The site considered here, on a DUF7674 domain-containing protein from an Acidobacteriota bacterium, poses a mixed chemical problem. It is mostly helical, and its exposed nonpolar side chains lie among charged and polar ones. A binder has to cover the greasy surface without stranding polar groups away from water. Ours is a nanobody, numbered sequentially like the target and not by an antibody scheme. All structures and outcomes below are computed predictions, and none comes from an assay.

Target: MRGAARLKLDENQMITQSQVMPLLLDACPGFQPVWQEHLAWWKGEEPGAFNDAAEFARYLVESYERGETHEFTAAFAAVEKTLIEGDEEARGLVTIGVIEALQTVASHSCGAHVFIQWPGPTSRVAWAQIEKLWQGKRSLMDVIRSERHHLERKIP

Starting nanobody: QVQLQESGGGLVQAGGSLRLSCAASGTDISLFSNGWYRQAPGKEREFVAAIYPLDFTNYADSVKGRFTISRDNAKNTVYLQMNSLKPEDTAVYYCAVGIESGPRPSAYDYWGQGTQVTVSS

Each step makes substitutions in the binder and is compared with the working design, the best one so far.

## Step 1: L31W

L31W ranks worse. In CDR1, L31 only grazes target L133 and K137, and with tryptophan the complex cannot be modelled reliably. The indole may be too bulky for this spot.

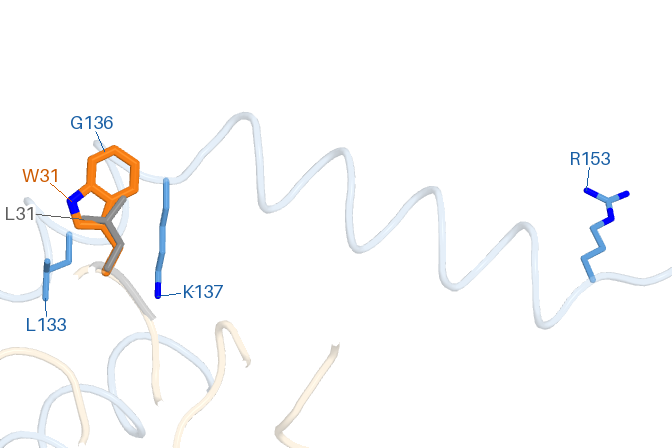
L31W beside target L133, G136, K137 and R153, with the old side chain gray, the new one orange and target residues blue. Throughout, dashed lines are the polar contacts of just the one model drawn; the text goes by what most predictions agree on, which may be fewer bonds.

## Step 2: E100H

E100H is computed to be unfavorable. The binder's E100, in CDR3, rests against target T104. Histidine replaces a flexible acid with a ring, but the variant's placement is too uncertain to show why that matters.

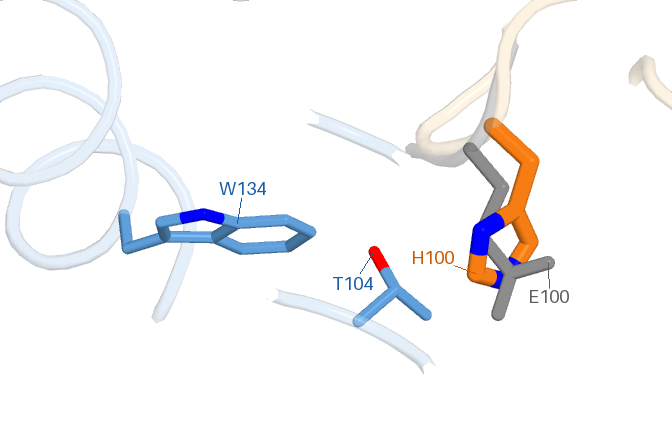
Binder substitution E100H with target T104 and W134.

## Step 3: F56G

F56G ranks far worse. The ring of F56, in CDR2, lies across target R91, G92, T95 and I96, and without it no dependable binding mode emerges. A glycine in a helix, like target G92, leaves a shallow hollow that a flat ring can cover. Losing that cover, and loosening the loop, probably explains the cost.

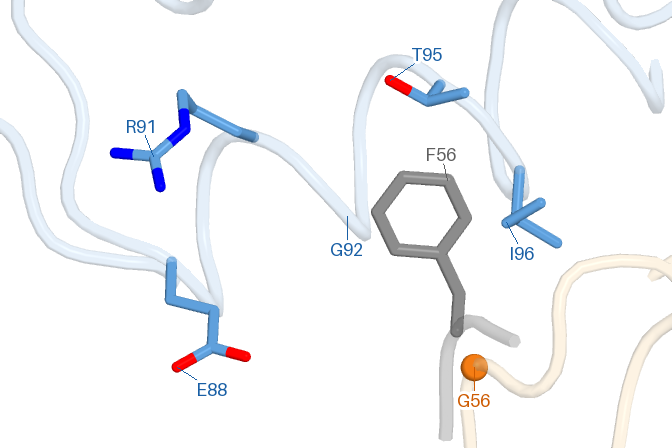
F56G with target E88, R91, G92, T95 and I96.

## Step 4: D28Y/F56P

D28Y/F56P is predicted to impair binding greatly. D28, in CDR1, has no stable partner on the target, whereas proline removes the F56 ring and constrains the backbone. The variant's position is uncertain. Step 3 suggests that losing the ring could suffice, though D28Y may contribute.

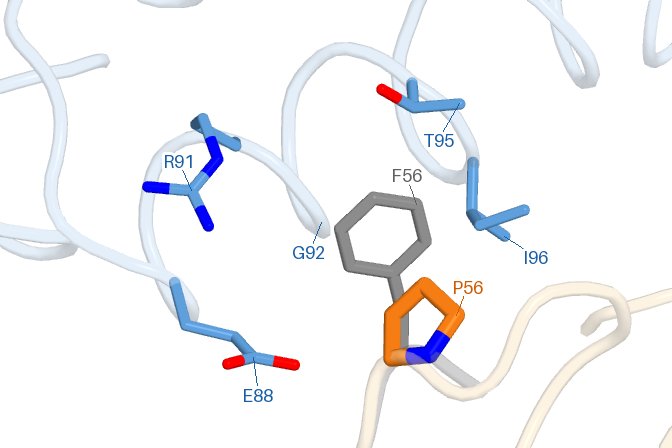
F56P, laid onto the earlier design's pose, with target E88, R91, G92, T95 and I96.

## Step 5: P103L

P103L ranks about the same, so it is not kept. The CDR3 proline sits against target F50, while leucine only brushes target A54 and R58 as the binder shifts. A larger nonpolar side chain apparently finds no better seat.

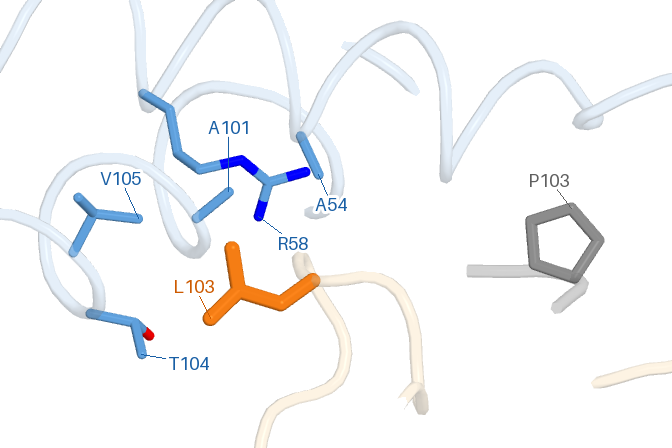
P103L, with the old binder laid onto the new pose, near target A54, R58, A101, T104 and V105.

## Step 6: D28K/Y110K

D28K/Y110K is computed to be unfavorable. It reverses the charge at position 28 and replaces the CDR3 ring that covers target I144. Lysine is plausibly a poorer partner for isoleucine, but no trustworthy complex results, and the two effects cannot be separated.

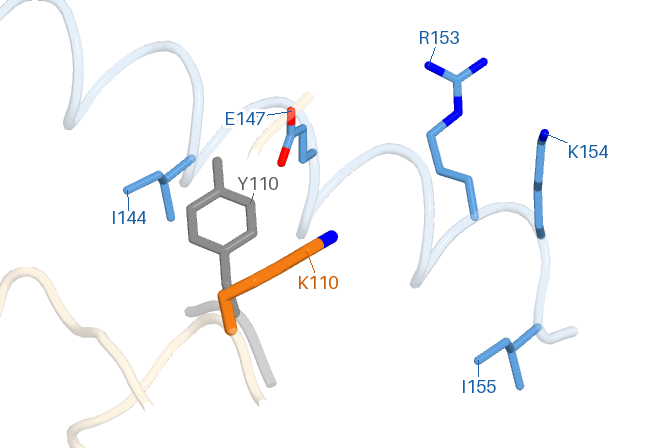
Y110K with target I144, E147, R153, K154 and I155.

## Step 7: P103Y

P103Y leaves predicted binding essentially unchanged and is set aside. Tyrosine lies against target G48 and N51 instead of F50, while binder L54 loses touch with target L133. The gains and losses may simply cancel.

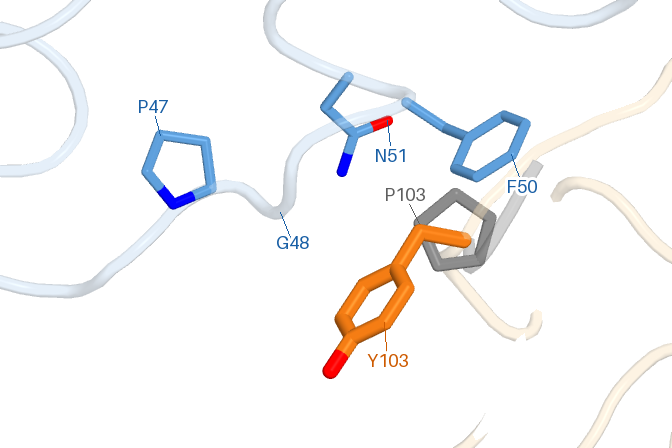
P103Y with target P47, G48, F50 and N51.

## Step 8: Y52D/P103Q

Y52D/P103Q ranks much worse. Both original residues touch target F50, and Y52, in CDR2, also reaches target I96. The variant has no well-defined placement. Since position 103 has tolerated other side chains, the likelier cause is trading the Y52 ring for a charge beside nonpolar surface, although neither substitution is tested alone.

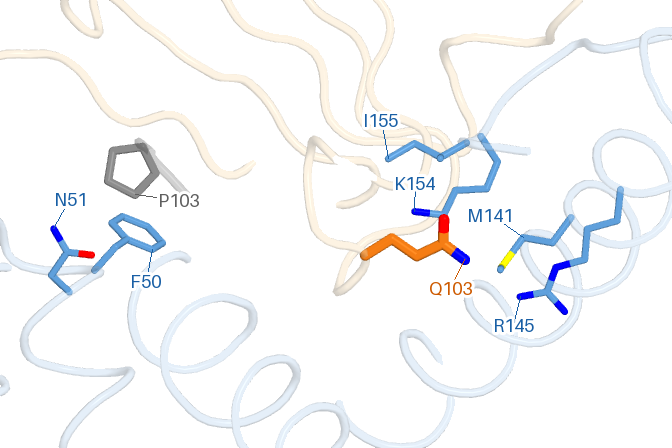
P103Q, laid onto the earlier design's pose, with target F50, N51, M141, R145, K154 and I155.

## Step 9: T27R

T27R is predicted to impair binding. T27, in CDR1, makes no lasting contact with the target, and the arginine variant cannot be placed with confidence. The contacts offer no explanation.

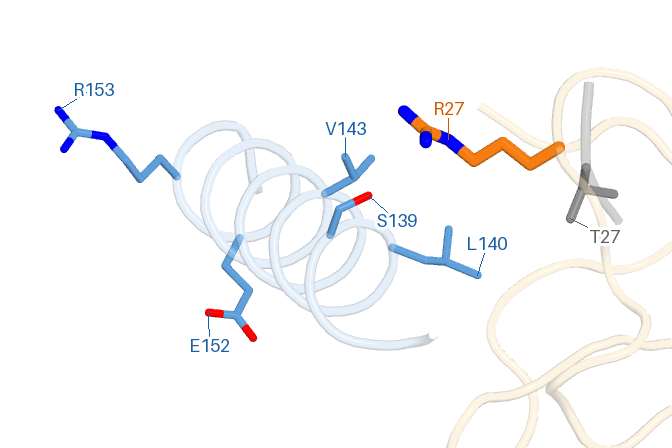
T27R with target S139, L140, V143, E152 and R153.

## Step 10: D28N/F56Y

D28N/F56Y ranks worse. Both changes look conservative: one neutralizes an acid with no steady partner, and the other adds a hydroxyl to the ring over target G92 and I96. Yet the modelled complex becomes unreliable. The hydroxyl may be hard to accommodate, or the aspartate may matter indirectly.

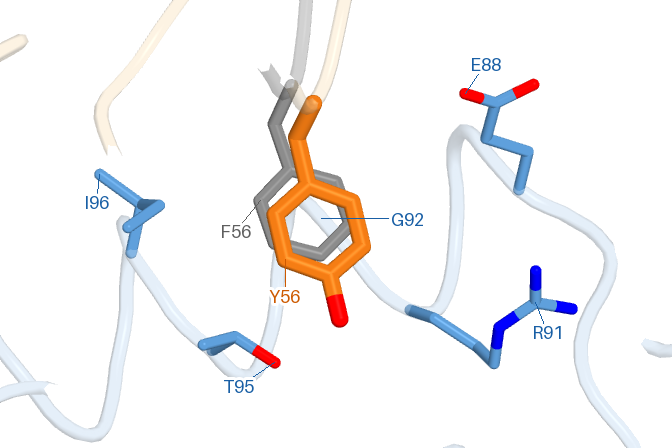
F56Y with target E88, R91, G92, T95 and I96.

## Step 11: L31F/D55G

L31F/D55G is computed to be roughly neutral and is not adopted. F31 settles against target L133 and G136, where leucine made only glancing contacts, and binder Y110 gains packing and a hydrogen bond with target E147. In CDR2, glycine gives up the faint contact of D55 with target E88. Added contacts need not mean a better design.

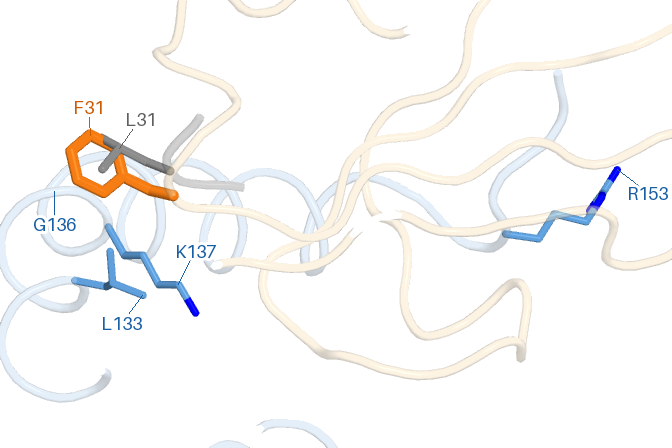
L31F with target L133, G136, K137 and R153.

## Step 12: D28S

D28S ranks worse. Unlike the aspartate, serine just reaches target L140, and the binder shifts. Binder E100 now meets target M141 and binder P103 meets target I96, but binder S101 loses its hydrogen bond to the target's E100. D28 may help hold the loop's shape, so it could also matter in the earlier paired substitutions.

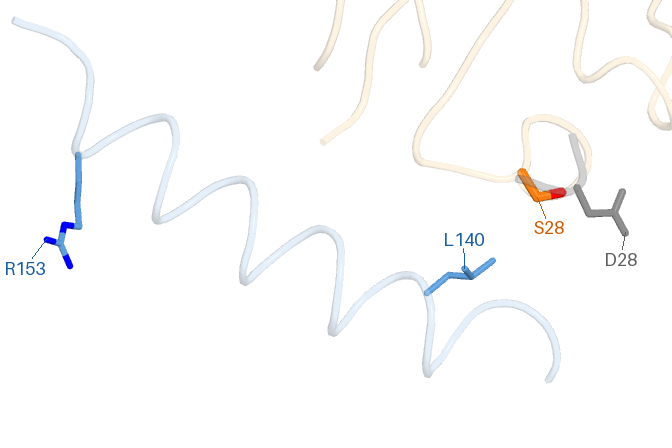
D28S with target L140 and R153.

## Step 13: P103E

P103E is predicted to improve binding and enters the working design. Where proline leaned on target F50, glutamate lightly touches target Q17, G48, A49 and F50, and the binder repositions. Binder T57 gains a hydrogen bond to target E88, binder R104 gains one to the backbone of target E46, and binder S101 meets target F50.

In exchange, binder Y52 leaves target I96, binder P53 leaves target L133, and binder I99 loses its backbone hydrogen bond to target K137. A carboxylate may suit this junction of loop and helix better than leucine or tyrosine, though the benefit could lie in the whole rearrangement.

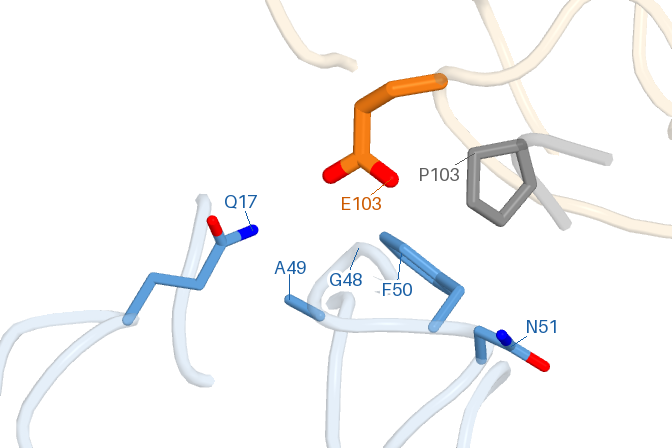
P103E with target Q17, G48, A49, F50 and N51.

## Step 14: L31Y/F56S

L31Y/F56S ranks worse than the new working design. Y31 lies on target L133 and G136, where leucine now touches G136 and K137. S56 keeps only target G92, giving up R91 and T95. The contacts gained in step 13 disappear, while some starting ones return, including binder Y52 with target I96. Losing the F56 ring is again a plausible cause, though not an isolated one.

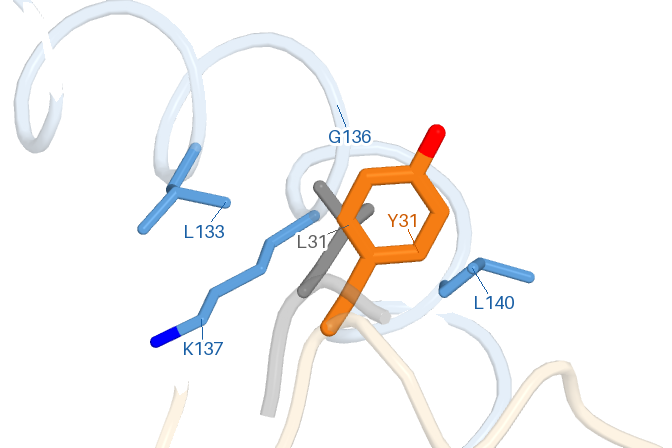
L31Y with target L133, G136, K137 and L140.

## Step 15: E100Q

E100Q is computed to be favorable and is carried forward. In this pose neither the binder's glutamate nor the glutamine holds a steady target contact, and binder I99 loses its contact with target I144. The interface therefore does not explain the gain. Nor is removing the charge a sufficient explanation, since histidine ranks worse in the starting design.

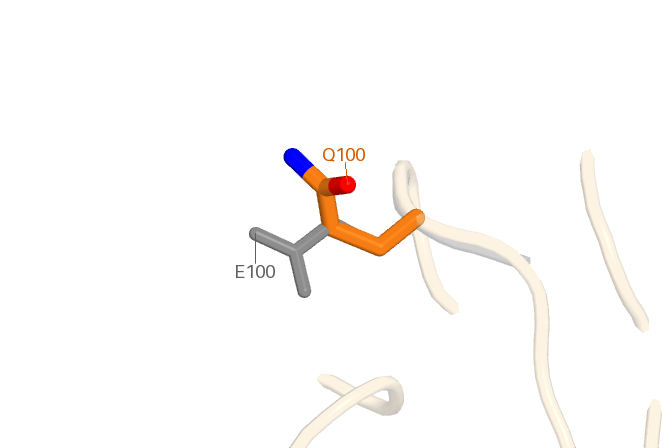
Binder substitution E100Q, with no target residue close enough to be drawn.

## Step 16: F32L/D109Q

F32L/D109Q ranks better, and both substitutions join the working design. In CDR1, leucine keeps the contacts of F32 with target K137 and L140. In CDR3, glutamine stays against target I144 but gives up the salt bridge of D109 with target R148.

Binder L54, N58 and I99 gain packing with target I130, F50 and L140, respectively. Hydrogen bonds from binder T57, N58 and the Y59 backbone to target E88, Q17 and E89 are lost. Closer nonpolar packing may outweigh these exposed polar links, but neither substitution can be credited alone.

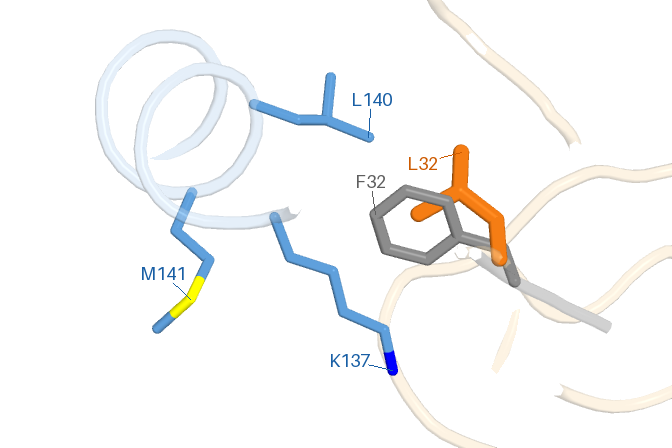
F32L with target K137, L140 and M141.

## Step 17: Y52F/Q100S

Y52F/Q100S is predicted to impair binding, so the working design stands. F52 touches target F50 and I96 just as tyrosine does. Binder Q100 now rests on target T104, a contact the shorter serine does not hold. That loss may be responsible, though the missing tyrosine hydroxyl could also matter.

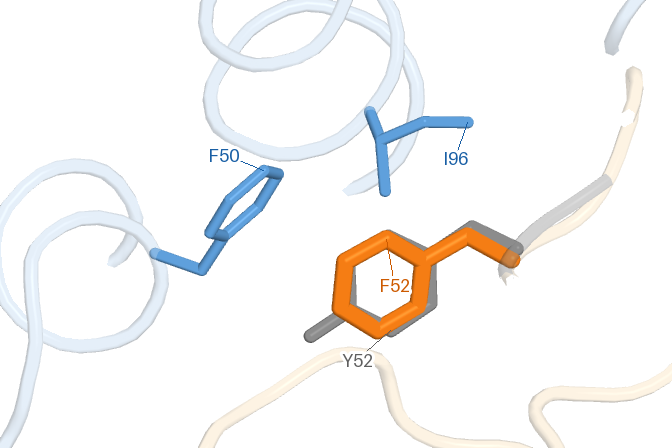
Y52F with target F50 and I96.

## The resulting design

The best design carries F32L/E100Q/P103E/D109Q. It ranks far better than the start, and its interface is predicted with confidence.

Final nanobody: QVQLQESGGGLVQAGGSLRLSCAASGTDISLLSNGWYRQAPGKEREFVAAIYPLDFTNYADSVKGRFTISRDNAKNTVYLQMNSLKPEDTAVYYCAVGIQSGERPSAYQYWGQGTQVTVSS

Here binder E103 hydrogen-bonds to the backbone of target A49, F50 and N51. These residues begin a helix, where unpaired backbone NH groups typically welcome a carboxylate, which may explain glutamate's advantage.

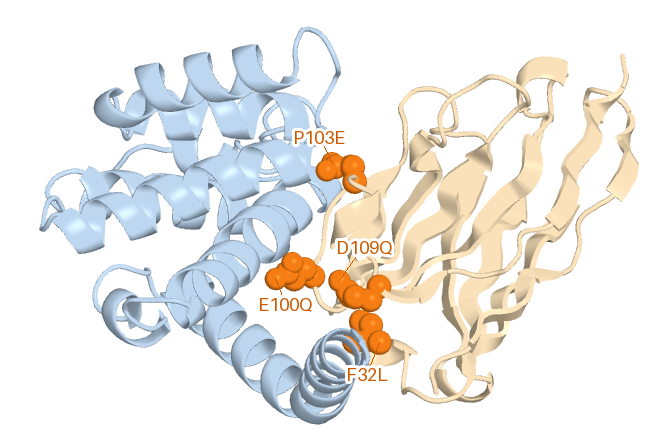
The whole final complex, with the target pale blue, the binder pale orange and side chains that differ from the start as orange spheres.

## What this target wants

The predictions favor a largely nonpolar CDR2 face: phenylalanine at binder position 56 over target R91, G92, T95 and I96, and tyrosine at 52 against target F50 and I96. Binder P53 and L54 extend this face to target L133. Binder L32, I99, Q109 and Y110 cover the stretch from target K137 to I144 with uncharged side chains.

Among polar residues, the predictions favor glutamate at binder position 103 and glutamine at 100. The modelled interface also has hydrogen bonds from binder S101 and Y110 to target E100 and E147, and a salt bridge from framework K64 to target E89.

They disfavor removing the ring at binder position 56, tryptophan at 31, histidine at 100 and arginine at 27. Replacing D28 also looks risky despite its lack of steady contacts. Charges at binder positions 52 and 110 appear unfavorable too, though that evidence comes only from paired substitutions.